Designing a nanobody against CyaY

The surface in play on CyaY, an iron-sulfur cluster assembly protein from Paraferrimonas, takes in a few strands, their connecting loops and the side of a helix. It mixes hydrophobic side chains with charged ones.

The target sequence: MTDSEFHQVADDFMNRVEHAIDSNELDIDVDRSGNVMTLEFDDGGQLVLNKQEPLHELWLASKLGASHYQYRGDNKDWFDERNQITLDVVLIDMVDKLSGEALDLS

The starting binder, a 125-residue nanobody: QVQLQESGGGLVQAGGSLRLSCAASGRRASDYDMGWFRQAPGKEREFVAAILDLLGNTKYVDSVKGRFTISRDNSKNTVYLEMNSLKPEDTAVYYCGAFNDYFSIPVEPDEYLYWGQGTQVTVSS

Predicted structure:
């Protein structure tokens, strides 16, 4: 995977998340700056999604923990090999736990 | 904030079984995962078992592996400890603890944020 290909698939995912928040009018503030996307919740809690170009990974961090995801071209998803789970599943669950909002990434 | 209530303790003969329950309640109780510790008289509180909510991963202290099973009922915000093949050395007060780590199970008591009041388990010979 080239750096350009990495940014394409990573940005596509971040665009999906932002679109899902906007189109469902979720009470989540979205900030994007460079490689970083921040979701801020009503109580001041945050989820941070960060592009890690040297590793071609997306990194997710919150008060609930941190995890790292590699793109799987065949599945067209981001996968945490250590925890054997996709970023979609984790992000949906973390948004629910941090805010009670239902994030729809389908 | 989070309240933990243990139940299911009692007196049982060696080789017997008990099922402990820990129900979590309060604001944002679903943010936390739960585990079990135990404390025998004159000893420090020691880790027994815990389970991660989303990942389903479990961890057990070596002395209970194969005999104890931890599980979770998400609809009731409750974890269970099924204790089989009980031994006199399992006699202790069993405490439910809550922790806030999504991908790792802590084994030290000071990493747990909330505690129940405990339930006594006594295994007679």
């Amino acid at each position: 995977m080239t750096d350009s290909e990495f940014h394409q698939v990573a940005d596509d995912f971040m665009n999906r998340v932002e679109h899902a928040i906007d189109s469902n009018e979720l009470d989540i503030d979205v900030d994007r700056s460079g490689n970083v996307m921040t979701l801020e919740f009503d109580d001041g809690g945050q989820l941070v999604l960060n592009k890690q170009e040297p590793l071609h990974e997306l990194w997710l961090a919150s008060k609930l923990g941190a995890s790292h995801y590699q793109y799987r071209g065949d599945n067209k998803d981001w996968f945490d090999e250590r925890n054997q789970i996709t970023l979609d599943v984790v992000l949906i669950d973390m948004v629910d736990k941090l805010s009670g909002e239902a994030l729809d990434l389908s | 904030q989070v309240q933990l209530q243990e139940s299911g303790g009692g007196l049982v003969q060696a080789g017997g079984s008990l099922r402990l329950s820990c129900a979590a309640s309060g604001r944002r109780a679903s943010d936390y995962d739960m585990g079990w510790f135990r404390q025998a008289p004159g000893k420090e509180r020691e880790f027994v078992a815990a389970i991660l909510d989303l990942l389903g991963n479990t961890k057990y202290v070596d002395s209970v592996k194969g005999r104890f099973t931890i599980s979770r009922d998400n609809s009731k915000n409750t974890v269970y400890l099924e204790m089989n093949s009980l031994k006199p050395e399992d006699t202790a007060v069993y405490y439910c603890g809550a922790f806030n780590d999504y991908f790792s199970i802590p084994v030290e008591p000071d990493e747990y944020l909330y505690w129940g009041q405990g339930t006594q388990v006594t295994v007679s010979s």

All structures and binding outcomes here are model outputs, and none has been measured. Numbering is sequential along each chain, with no antibody scheme applied. Each design is compared with the parent sequence, meaning the best one so far.

We begin with R28E, Y102I and F103S. In CDR1, R28 forms a salt bridge with target D43. In CDR3, Y102 rests on target L64, M94 and K97, while F103 covers target G65, A66, S67, N83 and M94. Carrying these changes, the binder is predicted to bind worse than the parent sequence. It has no reliable placement, perhaps because a charge pair and both rings go at once.

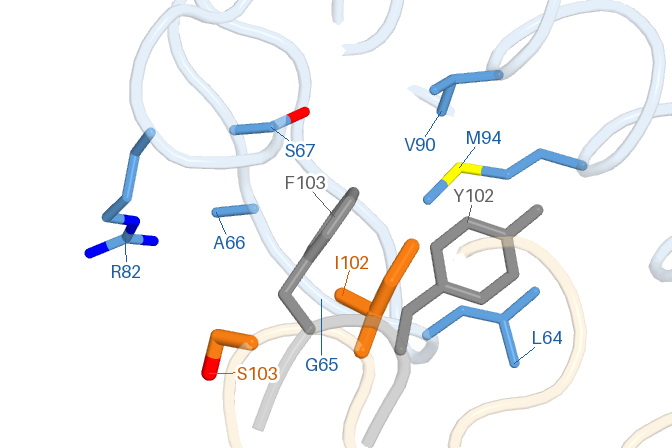
Y102I and F103S overlaid on the parent pose near target L64, S67 and M94, with old side chains gray, new ones orange and target residues blue. Dashes in these pictures mark polar contacts in a single prediction; the text counts only contacts that most of the models share.

D53A changes a CDR2 aspartate that forms a salt bridge with target K97. This variant's modelled binding underperforms the parent sequence. Its position becomes uncertain, suggesting that the charge pair helps anchor it.

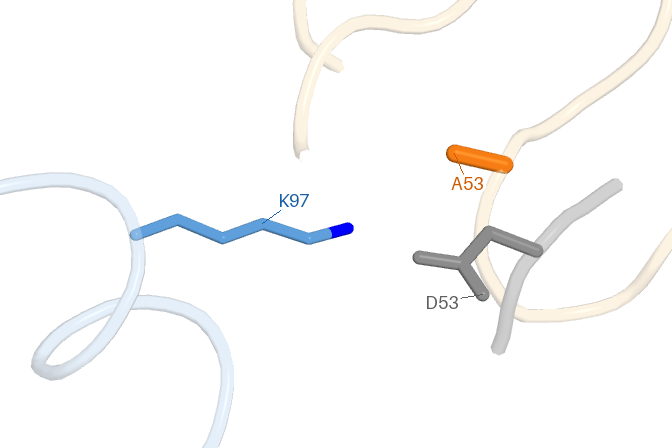
D53A beside target K97.

R28W replaces the arginine that pairs with target D43 and sits near the like charge of target K63. Put simply, the binder is expected to stick less tightly. No dependable pose emerges. Tryptophan would remove the repulsion, but the lost salt bridge may matter more.

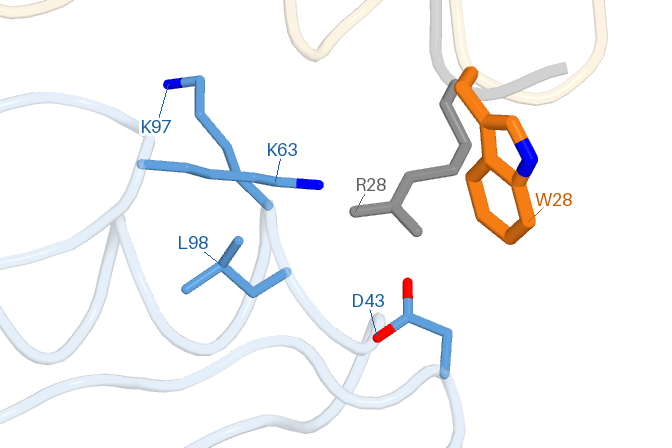
R28W overlaid on the parent pose, near target D43 and K63.

Y102Q changes the tyrosine that, besides its packing, hydrogen-bonds to target D93 and pairs backbones with target L64. The predicted affinity comes out behind the parent sequence, and the docking is unsettled. Glutamine can hydrogen-bond, but is probably too polar beside target L64 and M94.

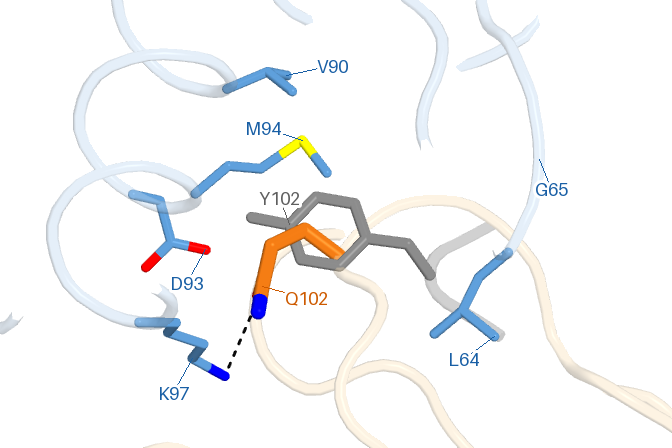
Y102Q among target L64, D93, M94 and K97.

R28G, D31R and D53K alter both salt-bridging residues and a CDR1 aspartate that grazes target L64 and K97. With these, the binder is computed to bind worse, and it finds no clear pose. Lysine at 53 would face the positive target K97, one plausible cause among several.

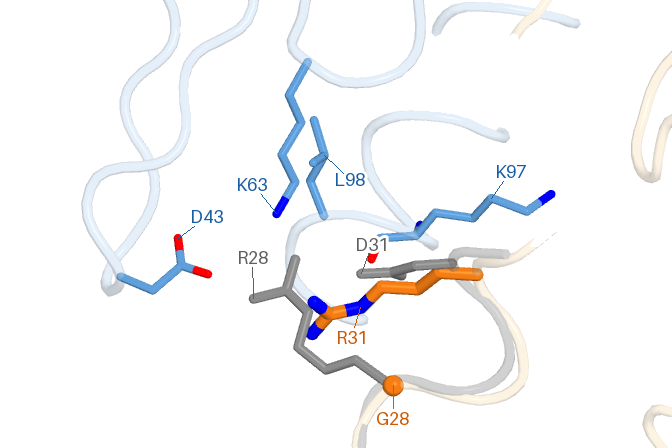
R28G and D31R overlaid on the parent pose, near target D43, K63 and K97.

R28L, D31E and F103E change the partner of target D43, the lightly touching aspartate and the ring over target G65 to S67. Predicted binding falls short of the parent sequence. The complex is poorly defined, and burying a carboxylate in place of phenylalanine could be part of the cost.

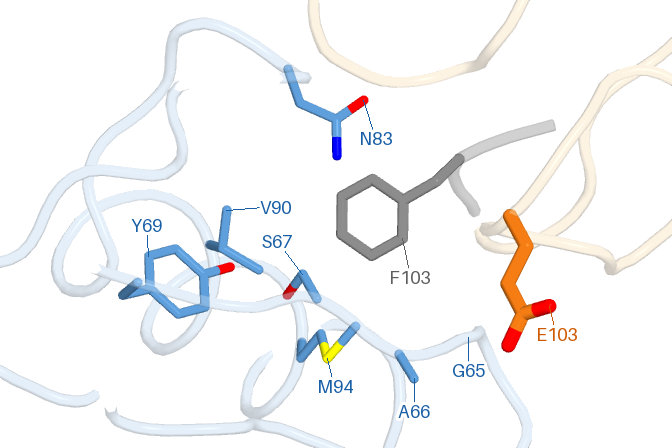
F103E overlaid on the parent pose, near target A66, S67 and M94.

R28D and D53K reverse the charges facing target D43 and K97, while L55Q replaces a CDR2 leucine lying against target N83 and I85. The binder is expected to hold less tightly. It has no trustworthy placement, possibly because both attractions would become repulsions.

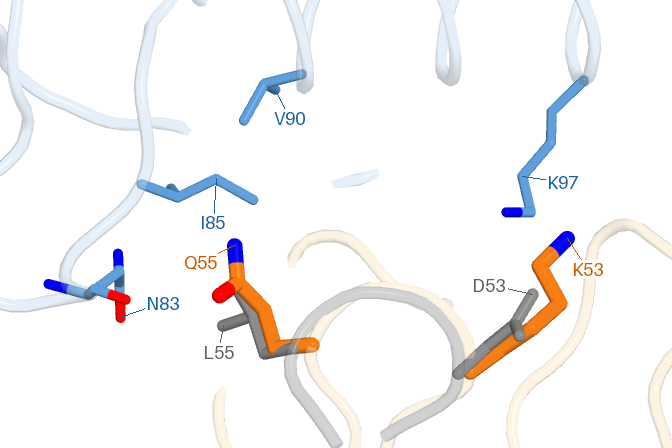
L55Q and D53K overlaid on the parent pose, near target N83, I85 and K97.

R28F, L54M and F103M replace the arginine at target D43, a CDR2 leucine against target I85, V90 and D93, and the CDR3 phenylalanine. Computed affinity trails the parent sequence, with no firm pose. Methionine keeps both packing sites hydrophobic but may fit them poorly, though losing R28 could suffice.

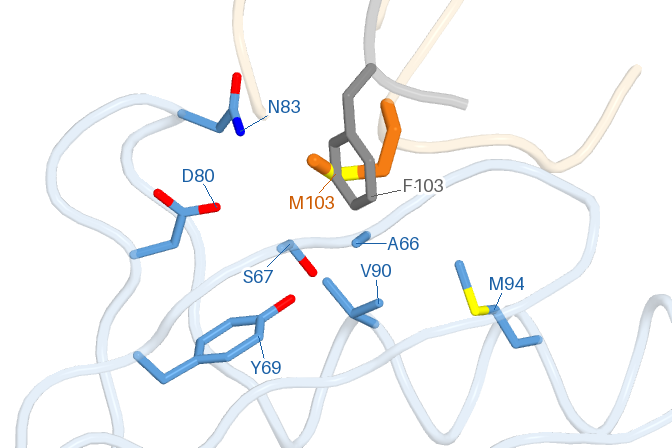
F103M near target S67, N83, V90 and M94.

R28I, D101E and Y102W change that arginine again, a CDR3 aspartate just brushing target L64, and the tyrosine beside it. Carrying them, the binder is predicted to bind worse. Its placement is doubtful, and the larger side chains might crowd the target loop.

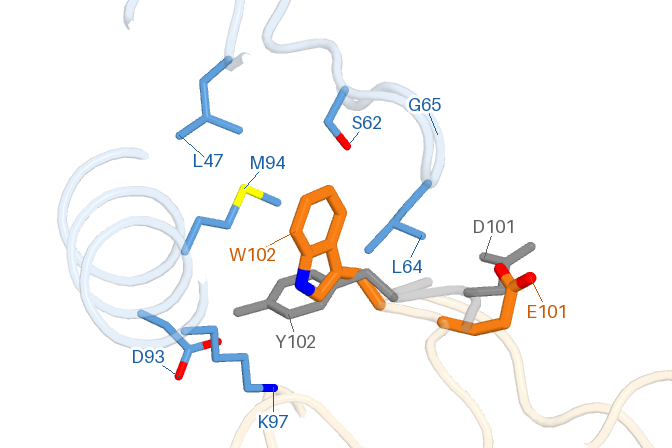
Y102W and D101E near target S62, L64 and M94.

Y32D, Y102L and S104Y change the tyrosine on target L64, M94 and K97, plus two residues with no steady target contact. Modelled binding far outperforms the parent sequence, and all three changes carry forward. L102 keeps the packing and backbone pairing but gives up the bond to target D93, while D32 and Y104 make no lasting contact. R28 gains a hydrogen bond to the backbone of target D96, D31 nears that residue's like charge, and F103 leaves target M94. Leucine may fit more neatly, but no change can be credited alone.

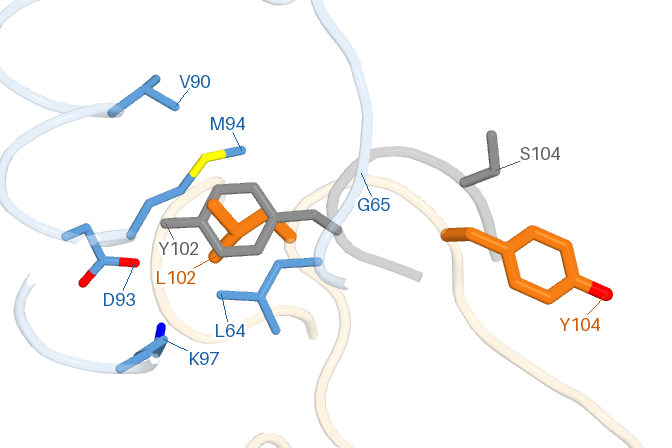
Y102L and S104Y with target L64, D93, M94 and K97.

F103L replaces the ring that now lies over target G65, A66, S67, N83 and V90. Put simply, the binder is expected to stick far less tightly. No reliable pose remains, so this stretch probably needs a broad, flat side chain as well as a hydrophobic one.

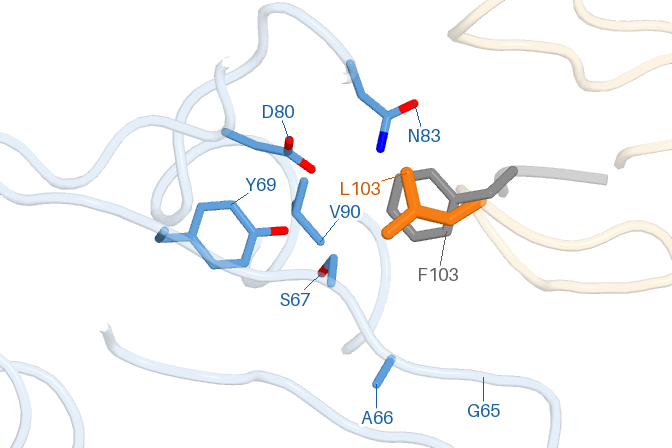
F103L near target G65, A66, S67 and V90.

D101F changes the aspartate that skims target L64. Its predicted affinity comes out far behind the parent sequence. The binder cannot be placed with confidence, suggesting too little room for a ring, even beside a leucine.

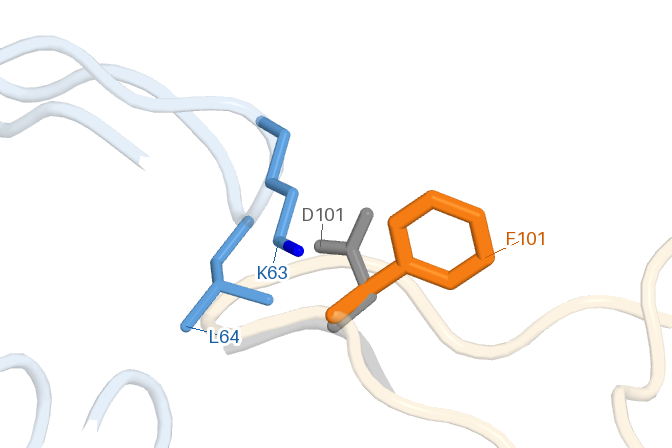
D101F beside target K63 and L64.

D101S changes the same aspartate at the edge of target L64. Carrying it, the binder is predicted to bind better, and this becomes the parent sequence. The pose shifts: S101 packs against target L64, L102 reaches target L60, and D33 forms a salt bridge with target K97. N100 moves from target L64 to K97, and R28 loses its bonds to the target backbone. A small, uncharged residue probably lets CDR3 settle closer.

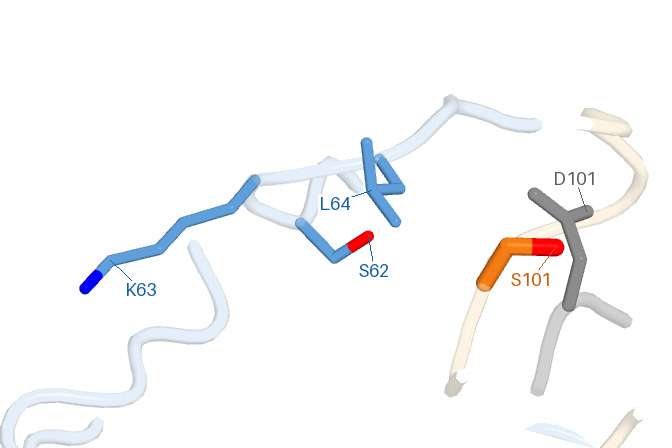
D101S beside target S62, K63 and L64.

D31N changes a CDR1 aspartate now in only faint contact with target K97. The variant's computed binding outperforms the parent sequence, so N31 is kept. Its backbone hydrogen-bonds to target K97, R28 bonds to that lysine's backbone, and binder F99 meets target L64. Asparagine may support a useful loop shape without placing a negative charge near target D96.

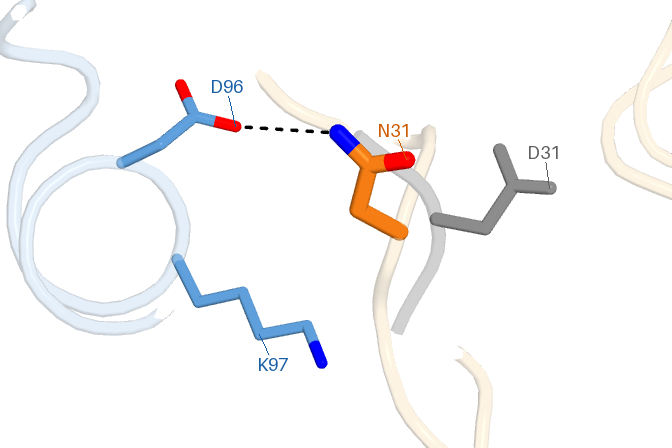
D31N beside target D96 and K97.

R28F, D33Y and L102F replace both an arginine and an aspartate that hold target K97, along with the leucine nestled among target L60, A61, S62, G65, A66 and M94. The binder is expected to stick far less tightly and has no settled pose. Lost polar bonds or an overfilled pocket could each be responsible.

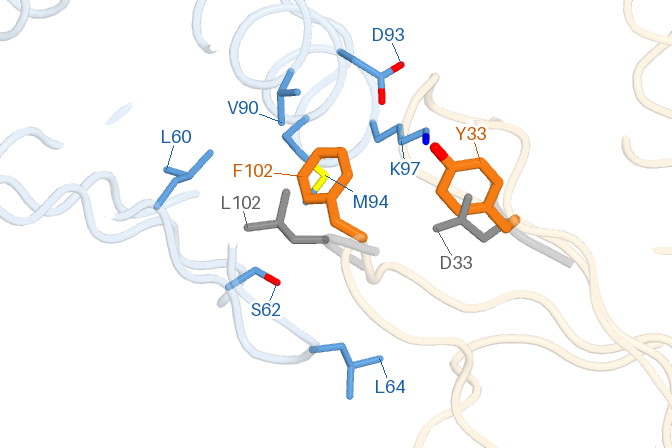
L102F and D33Y overlaid on the parent pose, near target L60, M94 and K97.

R28Y, D32E and Y104E change the arginine bonded to the backbone of target K97, an aspartate grazing that lysine, and a tyrosine now resting on target L64. Modelled affinity comes out behind the parent sequence. Y28 lies against target S99 and G100, and E32 makes no steady contact. E104 still touches target L64 and bonds to the backbone of target G65. Binder N100 reaches target L98, but binder F99 leaves target L64. The new contacts may not repay those lost.

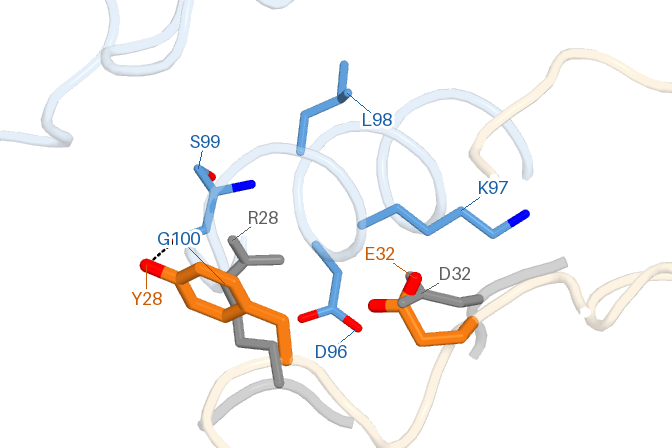
R28Y and D32E near target K97, S99 and G100.

L55Y replaces the leucine against target N83 and I85. With it, the binder is predicted to bind far worse. Y55 keeps only target I85, D53 loses its salt bridge with target K97, and binder F99 leaves target L64. New contacts appear, including a salt bridge from R28 to target D96, but the larger ring probably pushes CDR2 out of position.

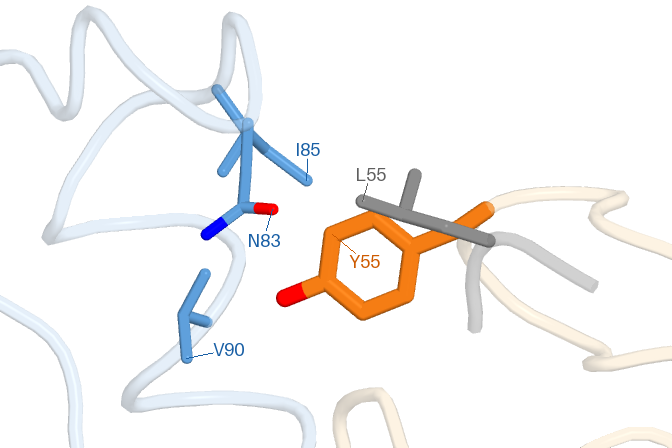
L55Y near target N83, I85 and V90.

N31V changes the asparagine whose backbone bonds to target K97. Computed binding falls far below the parent sequence. The pose shifts and V31 has no steady contact. R28 and D53 both release target K97, although the backbone of S101 picks it up. Valine is uncharged too, so asparagine's advantage may lie in a loop shape that a branched side chain disfavors.

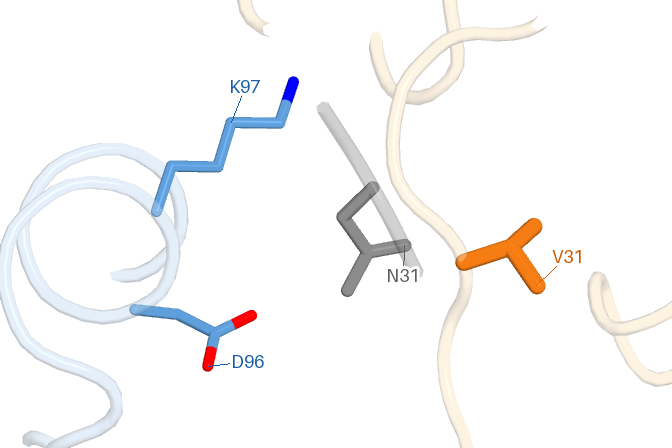
N31V near target D96 and K97.

E111I replaces a CDR3 glutamate that lies against target L64. Put simply, the binder is expected to stick far less tightly, and its pose is unresolved. The contacts do not explain this, since isoleucine should suit a leucine neighbor.

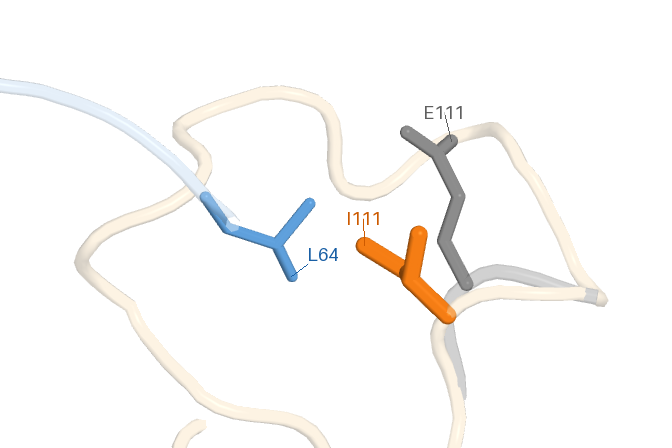
E111I overlaid on the parent pose, beside target L64.

The best design overall carries D31N, Y32D, D101S, Y102L and S104Y. It is predicted to bind far better than the start, with a confidently modelled interface.

Its sequence: QVQLQESGGGLVQAGGSLRLSCAASGRRASNDDMGWFRQAPGKEREFVAAILDLLGNTKYVDSVKGRFTISRDNSKNTVYLEMNSLKPEDTAVYYCGAFNSLFYIPVEPDEYLYWGQGTQVTVSS

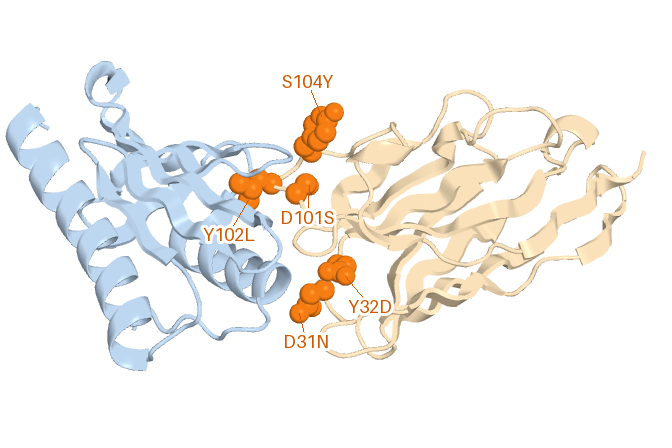
The final complex, with the target pale blue, the binder pale orange and side chains that differ from the start as orange spheres.

The predictions favor a binder that wraps CDR3 around target L64, using F99, S101, Y104, P106 and E111. They favor a small, neutral serine at 101, a leucine at 102 that reaches target L60 and M94 while pairing backbones with target L64, and an aromatic ring at 103 over target S67, N83 and V90. In CDR2, the leucines at 54 and 55 cover target I85.

Target K97 is the polar anchor. The favored arrangement gives it aspartates at 33 and 53, with hydrogen bonds from R28 and the backbone of N31. The predictions argue against removing the charge at 53, rings at 28, 55 or 101, glutamine at 102, leucine at 103, valine at 31 and isoleucine at 111. Extra hydrophobic bulk is no dependable route to tighter predicted binding on this surface.